Editing an antibody Fv against an HTH arsR-type domain-containing protein

The target, an HTH arsR-type domain-containing protein from a Planctomycetota bacterium: MELDRLIHERVRLGIVSALAVNGSLTFTDLRSLLGTTDGNLSAHARRLEDAGYVLCRKTFEGRTPKTEYQLTDIGRQELNAYLNHMEAIIQATRD

The starting Fv, numbered sequentially along each chain: VH: QVQLQESGPGLVAPSQSLSITCTVSGFSLSDFMVNWVRQPPGKGLEWLGMIRSFNSVTYNSALKSRLSISKDNSKSQVFLKMNSLHTDDTARYYCARIFRTPLAYWGQGTTVTVSS VL: DIVLTQSPASLSASVGETVTITCRASGNEYESVAWYQQKQGKSPQLLVYYADNLEDGVPSRFSGSGSGTQYSLKINSLQPDDFGSYYCQHLSTISTFGGGTKLEIK

Modelled complex:
């Protein structure tokens, strides 16, 4: 049994989970939800983006550019697989 | 910098097995998933499957019973095996890597002819 | 698996014309369609990802659009270098290509 090492990390699990619940979030939204630094969030989000788990888009709020994230099809499917593995581990531990 | 290069047998007899190696450089197989795609002569692209950084594999459902994808991270190599070859498995075989979702990096492909 | 129905299968056009190629998905909960150009004897090259994001270095006369089950690639003011084959793709943990569109000079 191998857990997805890209998702099995505190900040990256937080990113993909928050996006799964909220659909899309700005960088600022994610930073607030996760309580992490700009640099740390940026590094982890970049790893997810490069691997194809999240899509990063430029959007605008008035004249202000915003970085907005959402899960890709791959990211959603890999999160679901990860969560199924974790559920199996939890059940095994409780028995 | 990112490069993928396929190496295969060229000519294979029907009912035999095909083995193709994709050698990669400029990135780690522990960080990126790799896809296999083929194209019969004069025809379109057909996705075959992909291997994740953590070794889990998904396959084209129509071909799953004949396909095996594996890798060796230390050699920077991904392997495609296809059993029970038919002449319509004649195609150019590509390996390709995702960047930001789509297949942004492709090898040049290797032609495999299945013929008696 | 998602089926992508790409149309037309072939298209003849003149330099300077504007053409549109379409790709219809059998089902879609996500917007993860990509578009590729393939010239004879070459590997496919990415044009558009995630429906409407233009890849770096691709001329702005190319554009992608669509959502749900309908997607399009538009090429404004065709150049000689634009003739070749075009493919749409749904990329997930199980992926599918459209059947392709051969764009030929009239």
């Amino acid at each position: 049994m191998e857990l997805d090492r890209l998702i099995h990390e505190r900040v990256r699990l937080g990113i993909v989970s928050a996006l799964a619940v909220n659909g899309s979030l700005t960088f600022t939204d994610l930073r607030s939800l996760l309580g992490t630094t700009d640099g740390n969030l940026s590094a982890h989000a970049r790893r997810l983006e490069d691997a194809g788990y999240v899509l990063c888009r430029k959007t605008f709020e008035g004249r202000t550019p915003k970085t907005e994230y959402q899960l890709t099809d791959i990211g959603r499917q890999e999160l679901n697989a990860y969560l199924n593995h974790m559920e199996a581990i939890i059940q095994a531990t409780r028995d | 910098q990112v490069q993928l290069q396929e190496s295969g047998p060229g000519l294979v007899a029907p009912s035999q097995s095909l083995s193709i190696t994709c050698t990669v450089s400029g990135f780690s197989l522990s960080d990126f998933m790799v896809n296999w795609v083929r194209q019969p002569p004069g025809k379109g692209l057909e996705w075959l499957g992909m291997i994740r950084s953590f070794n889990s594999v998904t396959y084209n459902s129509a071909l799953k019973s004949r396909l095996s994808i594996s890798k060796d991270n230390s050699k920077s190599q991904v392997f495609l095996k296809m059993n029970s070859l038919h002449t319509d498995d004649t195609a150019r075989y590509y390996c390709a890597r995702i960047f930001r979702t789509p297949l942004a990096y492709w090898g040049q492909g290797t032609t495999v002819t299945v013929s008696s | 698996d998602i089926v992508l129905t790409q149309s037309p299968a072939s298209l003849s056009a003149s330099v300077g014309e504007t053409v549109t190629i379409t790709c219809r998905a059998s089902g879609n909960e996500y917007e993860s369609v990509a578009w590729y150009q393939q010239k004879q004897g070459k590997s496919p090259q990415l044009l558009v990802y995630y429906a409407d994001n233009l890849e770096d270095g691709v001329p702005s006369r190319f554009s992608g659009s669509g959502s749900g089950t309908q997607y399009s690639l538009k090429i404004n003011s065709l150049q000689p270098d634009d003739f070749g084959s075009y493919y749409c793709q749904h990329l997930s943990t199980i992926s599918t290509f459209g059947g392709g569109t051969k764009l030929e000079i009239k």

All structures and binding outcomes here are predictions, with no affinity measurements behind them.

1. Light-chain Tyr50→Asp + His90→Phe + Thr93→Asn greatly decreased predicted affinity relative to the starting design, which remained the reference. Tyr50 had packed against target Leu55 and Thr72, while His90 and Thr93 had hydrogen-bonded to target Asp73 and Gln77, respectively. The variant could not be placed reliably. Aspartate is a poor partner for leucine and phenylalanine lacks histidine's polar atoms, so either edit may have contributed.

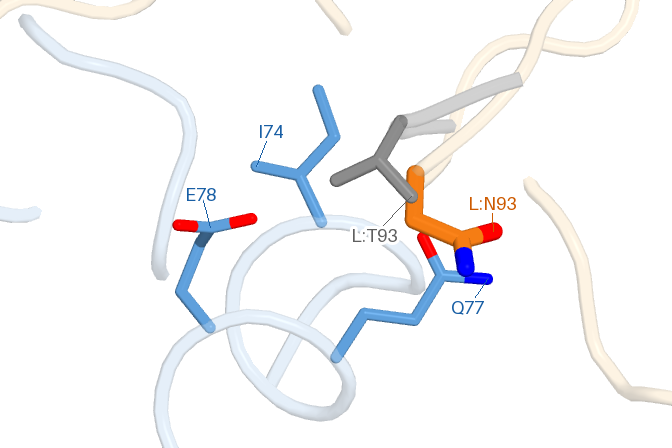
Light-chain Thr93→Asn near target Gln77 and Glu78, overlaid on the earlier pose, with the old side chain gray, the new one orange and target residues blue. Dashes in these pictures mark polar contacts in a single prediction; some don't hold up in repeat predictions, and the text doesn't count them.

2. Heavy-chain Phe99→Tyr + light-chain Asn53→Lys + Ser92→Pro was predicted to destabilize the complex severely and was dropped. Phe99 had rested on target Asp50 and Ser92 on target Asp73, while Asn53 only grazed target Arg57. The new binding geometry was uncertain. Proline may have distorted CDR-L3, but its effect was not isolated.

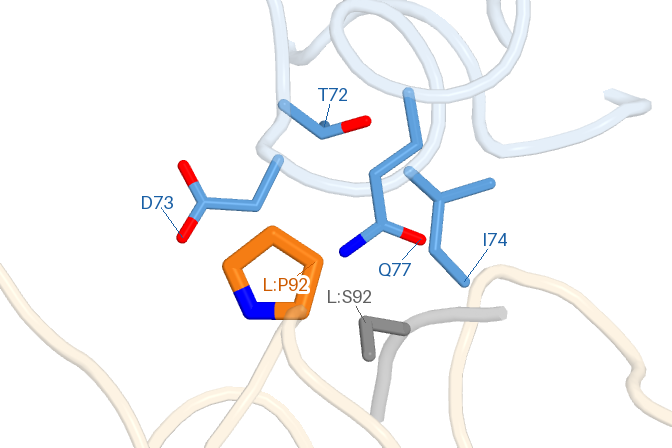
Light-chain Ser92→Pro with target Thr72, Asp73, Ile74 and Gln77.

3. Heavy-chain Arg52→Ile + light-chain Asp52→Arg + Thr93→Lys left predicted affinity about the same and was not kept. Heavy-chain Ile52 still packed on target Glu78, but the salt bridge to that residue passed to light-chain Lys93, which gave up threonine's hydrogen bonds to target Gln77. Light-chain position 52 lost its salt bridge to target Arg57, while heavy-chain Asp31 gained one to target Arg47. Gains and losses may have cancelled.

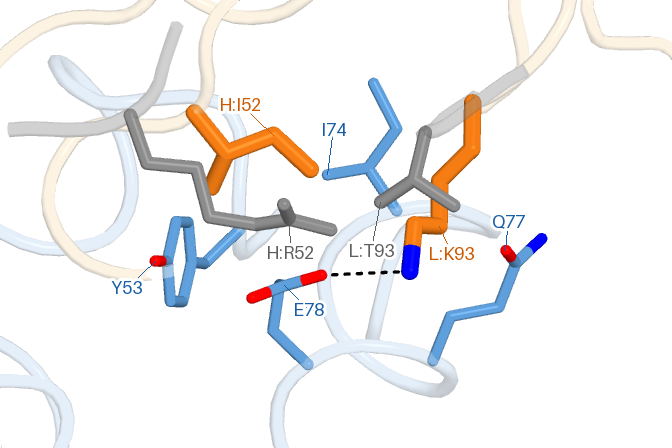
Light-chain Thr93→Lys and heavy-chain Arg52→Ile with target Gln77 and Glu78.

4. For heavy-chain Phe54→Asp + Thr101→Ser, the predicted effect was strongly negative, and the reference stood. Phe54 had packed on target Asp4, and Thr101 had lightly touched target Gly52 and Thr72. No dependable pose emerged, although a new carboxylate beside the acidic target N-terminus could plausibly have been repelled.

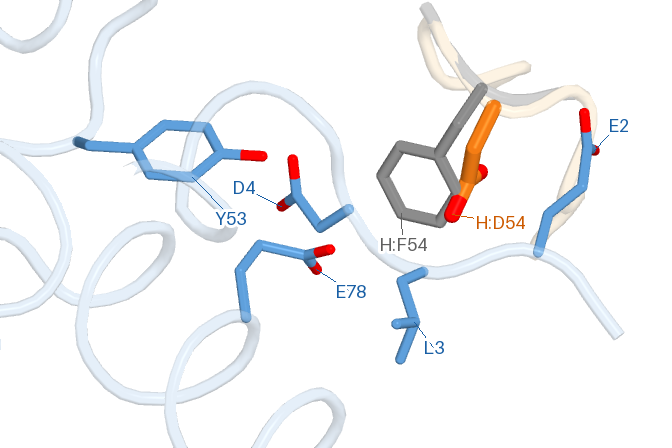
Heavy-chain Phe54→Asp, overlaid on the earlier pose, with target Glu2, Asp4 and Glu78.

5. Light-chain Ser32→Ala + Leu91→Lys decreased predicted affinity and was discarded. Ser32 had only brushed target Asp73, whereas Leu91 had packed against target Ile74. The variant's placement was unresolved, but putting a charge against that hydrophobic side chain was a plausible cost.

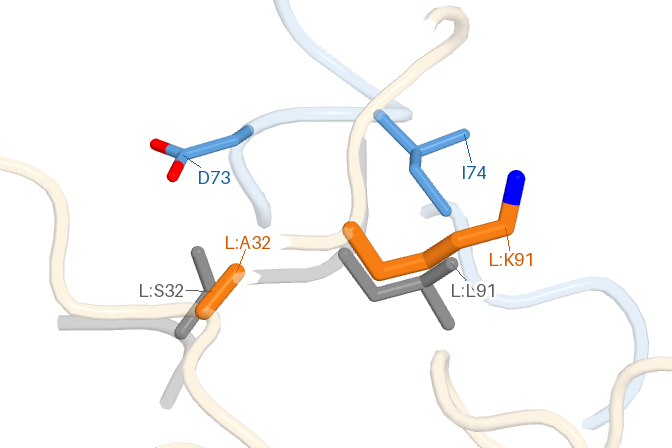
Light-chain Leu91→Lys and Ser32→Ala with target Asp73 and Ile74.

6. With heavy-chain Asn55→Ile + Arg100→Phe, predicted affinity decreased sharply, so neither edit was kept. Asn55 had made slight contact with target Glu2, and Arg100 in CDR-H3 had lain against target Glu49. Without a trustworthy pose, one could only infer that these acidic surroundings suited polar or positive side chains better than hydrophobic ones.

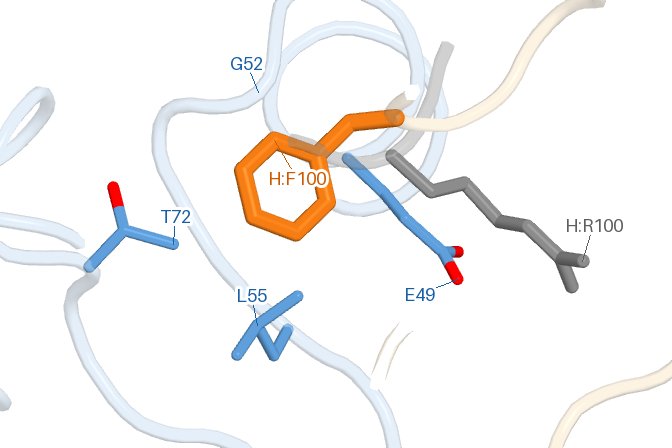
Heavy-chain Arg100→Phe with target Glu49, Gly52 and Leu55.

7. Heavy-chain Ile98→Leu + light-chain Leu91→Ile had an essentially neutral predicted effect, and the reference was unchanged. Leu98 skimmed target Asp50, Ala51, Gly52 and Ile74 as isoleucine had, and Ile91 preserved the packing on target Ile74. Both swaps conserved size and hydrophobicity. New bonds from heavy-chain Asp31 to target Arg47 and between the backbones of heavy-chain Arg100 and target Gly52 brought no evident benefit.

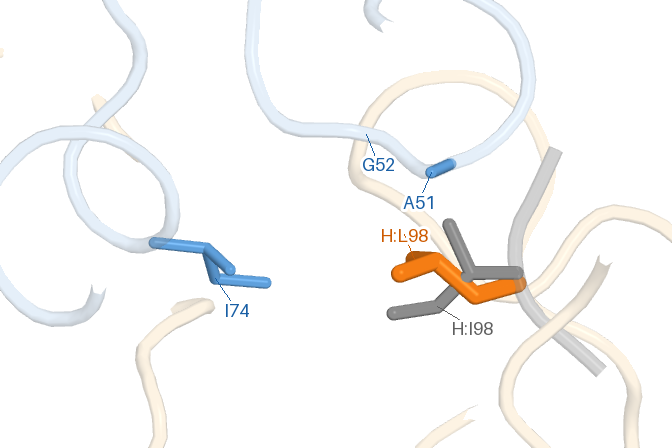
Heavy-chain Ile98→Leu with target Ala51, Gly52 and Ile74.

8. Heavy-chain Ser30→Thr + Phe54→Gly greatly increased predicted affinity, and this variant became the reference. Ser30 had lacked a stable partner, but Thr30 both packed against and hydrogen-bonded to target Arg5. Gly54 retained only a light touch on target Asp4. Elsewhere in the heavy chain, Asp31 formed a salt bridge with target Arg47, Met50 packed on target Ile74, and Ser56 hydrogen-bonded to target Glu78. Light-chain Tyr30 lost its packing on target Asp73, and light-chain Thr93 lost a hydrogen bond to target Gln77. Removing the bulky ring may have let the heavy chain settle closer, though the two edits were not separated.

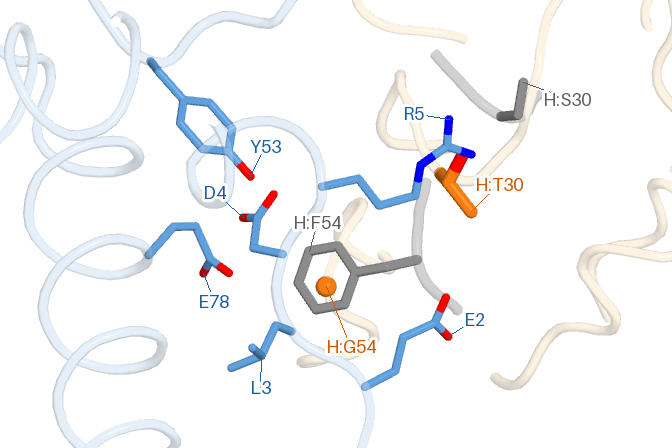
Heavy-chain Phe54→Gly and Ser30→Thr with target Asp4, Arg5 and Glu78.

9. Heavy-chain Thr101→Leu + light-chain Asn53→Arg was predicted to stabilize the complex and was adopted as the reference. The larger Leu101 packed against target Gly52 and Thr72, which threonine had only grazed, and heavy-chain Ile98 now packed on target Ala51. Light-chain Arg53 reached the backbone of target Cys56 with a hydrogen bond, where asparagine had made no lasting contact. Both edits appeared to close gaps by adding length.

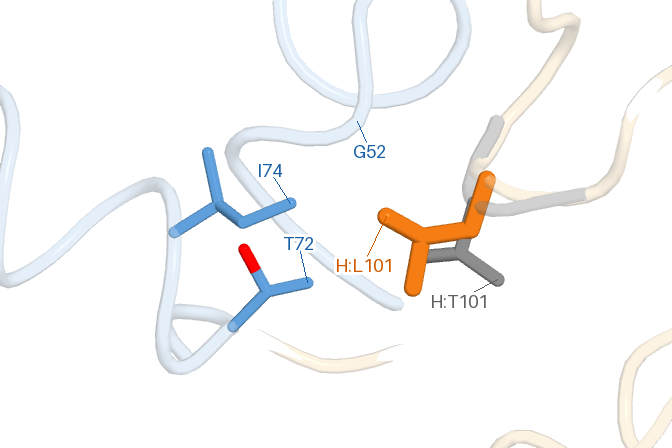
Heavy-chain Thr101→Leu with target Gly52, Thr72 and Ile74.

10. The predicted effect of heavy-chain Asp31→Asn + Phe32→Leu + Ser53→Gln was large and negative, and the edits were set aside. Neutral Asn31 lost the salt bridge to target Arg47, and Leu32 lost the ring's packing on target Asp50 and Ala51. Gln53 gained a hydrogen bond to target Tyr53, but heavy-chain Thr30, Arg52 and Ser56 lost contacts with target Arg5, Ile74 and Glu78, respectively. The weakened CDR-H1 contacts probably outweighed the new bond.

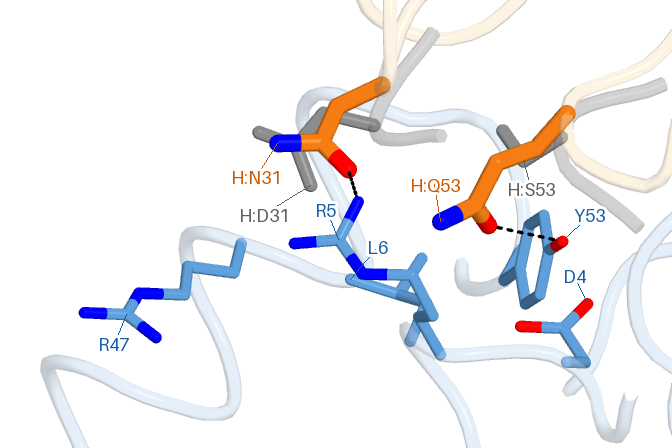
Heavy-chain Ser53→Gln and Asp31→Asn with target Arg5, Arg47 and Tyr53.

11. Heavy-chain Ser56→Trp + light-chain Tyr50→Arg caused a steep decrease in predicted affinity and was not retained. Bulky Trp56 merely brushed target Glu78, to which serine had hydrogen-bonded. Arg50 gave up tyrosine's packing on target Leu55 and bonded to the backbone of target Cys56, while light-chain Arg53 lost its own bond there. As in variant 1, a charged residue at light-chain position 50 seemed a poor substitute for the ring.

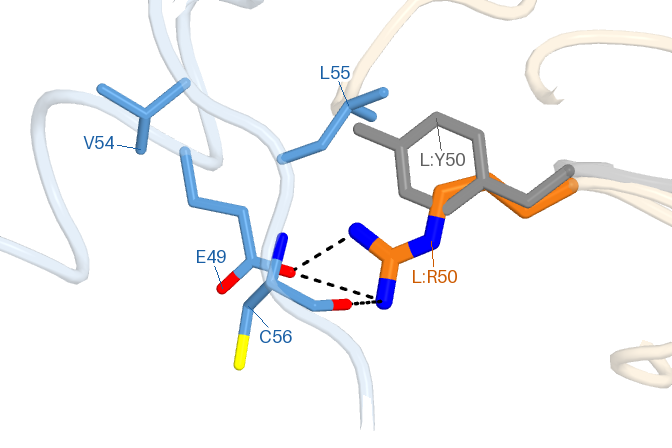
Light-chain Tyr50→Arg with target Glu49, Leu55 and Cys56.

12. Heavy-chain Thr30→Lys + Gly54→Asn + Ser56→Thr was predicted to destabilize the complex greatly, leaving variant 9 as the reference. Lys30 still packed on target Arg5 but brought a like charge close to it. Asn54 took over the hydrogen bond to target Glu78 as position 56 lost it. Heavy-chain Asp31 gained a salt bridge to target Arg5, but light-chain Glu31 lost one to target Arg57 and approached the acidic target Asp73. Charge repulsion and crowding in CDR-H2 were both possible causes.

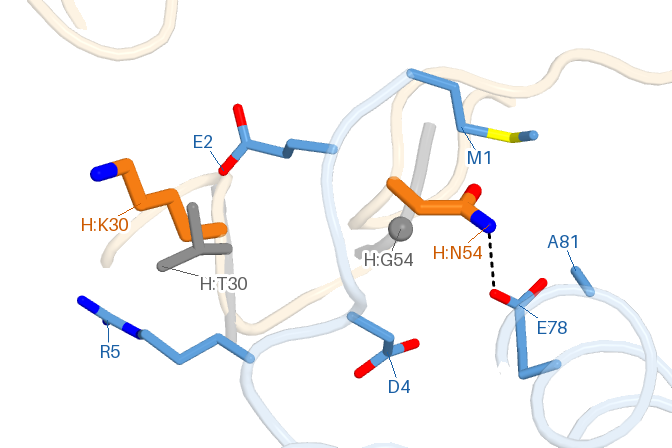
Heavy-chain Gly54→Asn and Thr30→Lys with target Asp4, Arg5 and Glu78.

13. Heavy-chain Arg52→Leu + Ser53→Pro + Pro102→Gly increased predicted affinity and supplied the new reference. Leu52 kept the packing on target Glu78 while giving up arginine's salt bridge there and its contacts with target Gln77 and Ile74. Pro53 packed against target Leu6 and Tyr53, which serine had scarcely reached. Neither residue at position 102 made steady target contact. Better nonpolar packing may have outweighed the lost polar bonds, including the salt bridge from light-chain Glu31 to target Arg57.

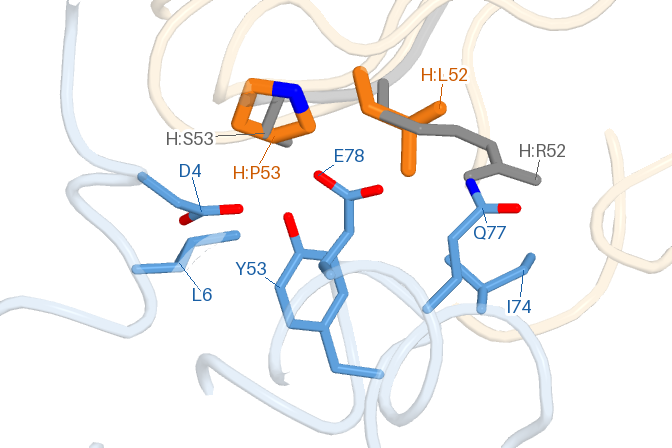
Heavy-chain Arg52→Leu and Ser53→Pro with target Leu6, Tyr53 and Glu78.

14. Light-chain Asp52→Ser + Ser92→Asp made little difference to predicted affinity and was not carried forward. Position 52 had no persistent target contact before or after. Asp92 replaced serine's hydrogen bond to target Asp73 with packing that brought two negative charges together. The contacts did not explain why this was tolerated.

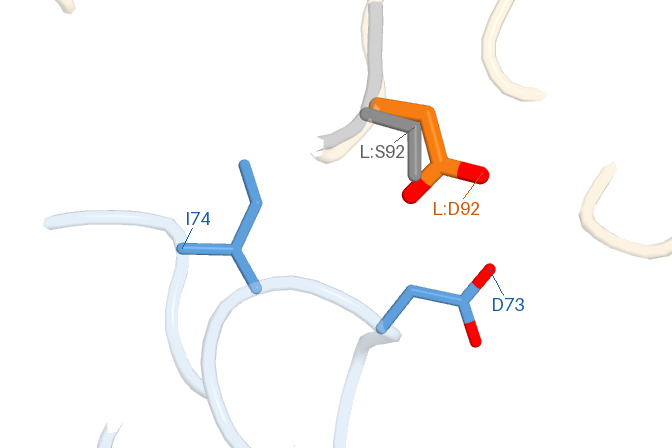
Light-chain Ser92→Asp with target Asp73 and Ile74.

15. For heavy-chain Gly54→Ala + Ser56→Asp + light-chain Tyr30→Asn, the predicted effect was about neutral, so the reference stayed. Ala54 packed on target Asp4, which glycine had only skimmed, and light-chain Asn30 exchanged packing on target Asp73 for a hydrogen bond. Asp56 lost the hydrogen bond to target Glu78 and packed against it despite their like charges. That bond therefore seemed dispensable, at least alongside these other edits.

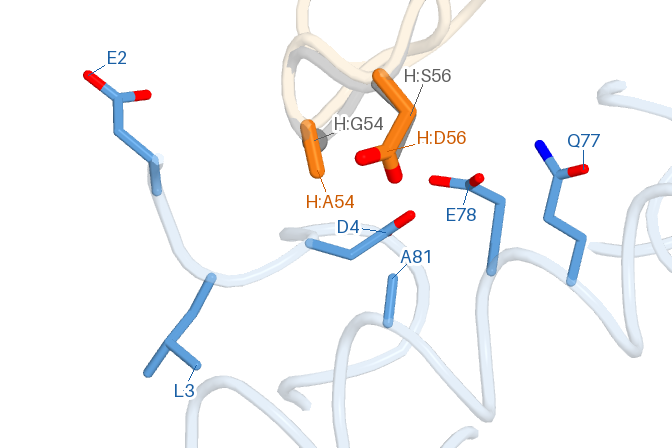
Heavy-chain Gly54→Ala and Ser56→Asp with target Asp4 and Glu78.

16. Heavy-chain Thr58→Asn + Ile98→Leu + Phe99→Trp was predicted neither to stabilize nor to destabilize the complex appreciably, and was not kept. Asn58 turned a slight contact with target Gln77 into a hydrogen bond, and Trp99 packed on target Asp50 as phenylalanine had. Leu98 loosened the contact with target Ala51, and heavy-chain Leu101 lost its packing on target Gly52, perhaps offsetting the new bond.

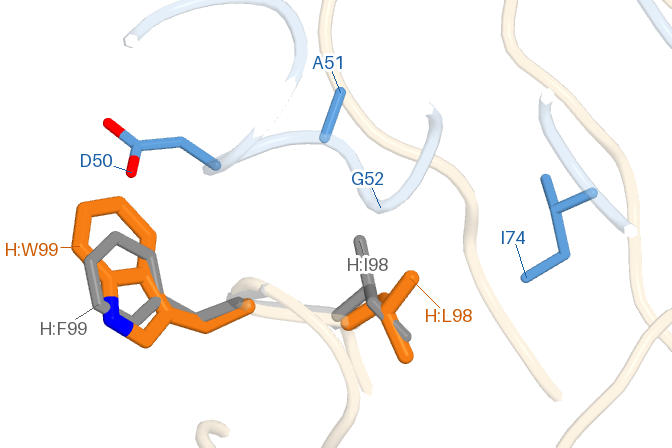
Heavy-chain Ile98→Leu and Phe99→Trp with target Asp50, Ala51 and Gly52.

The best design overall was variant 13, with a confidently modelled interface and far higher predicted affinity than the start. It carried heavy-chain Ser30→Thr + Arg52→Leu + Ser53→Pro + Phe54→Gly + Thr101→Leu + Pro102→Gly and light-chain Asn53→Arg.

Its sequence: VH: QVQLQESGPGLVAPSQSLSITCTVSGFSLTDFMVNWVRQPPGKGLEWLGMILPGNSVTYNSALKSRLSISKDNSKSQVFLKMNSLHTDDTARYYCARIFRLGLAYWGQGTTVTVSS VL: DIVLTQSPASLSASVGETVTITCRASGNEYESVAWYQQKQGKSPQLLVYYADRLEDGVPSRFSGSGSGTQYSLKINSLQPDDFGSYYCQHLSTISTFGGGTKLEIK

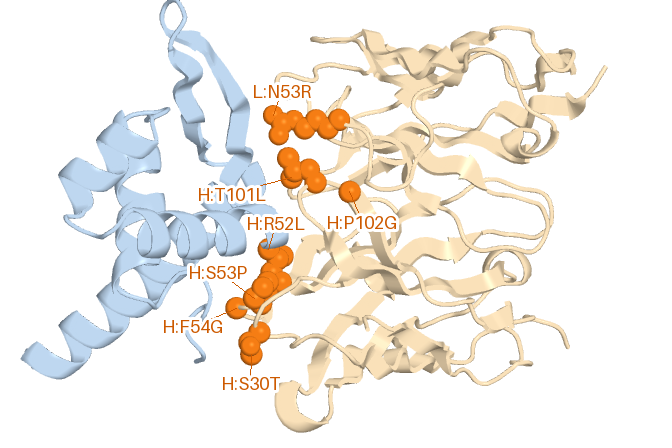
The final complex, with the target pale blue, the binder pale orange and side chains that differ from the start as orange spheres.

Because edits always came in groups, the preferences at single positions remain inferences. The predictions favored close nonpolar packing from the heavy chain: aromatic rings at 32 and 99 against target Asp50, Ile98 on target Ala51, Leu101 on target Gly52 and Thr72, Met33 on target Ile74, and Pro53 on target Leu6 and Tyr53. They also favored a very small residue, glycine or alanine, at heavy-chain 54, and a ring at light-chain 50 against target Leu55. Around this packing, the favored partners were heavy-chain Thr30 for target Arg5, Asp31 for target Arg47 and Arg100 for target Glu49 and Asp50, with light-chain Arg53 reaching the target Cys56 backbone. Salt bridges to target Glu78 and Arg57 appeared optional.

The predictions argued against charged residues facing target Leu55 or Ile74, lysine beside target Arg5, larger residues at heavy-chain 54 or 56, and loss of the charges at heavy-chain 31 and 100. Like charges near target Asp73 and Glu78 were sometimes tolerated, and an added hydrogen bond seldom appeared to make up for lost packing.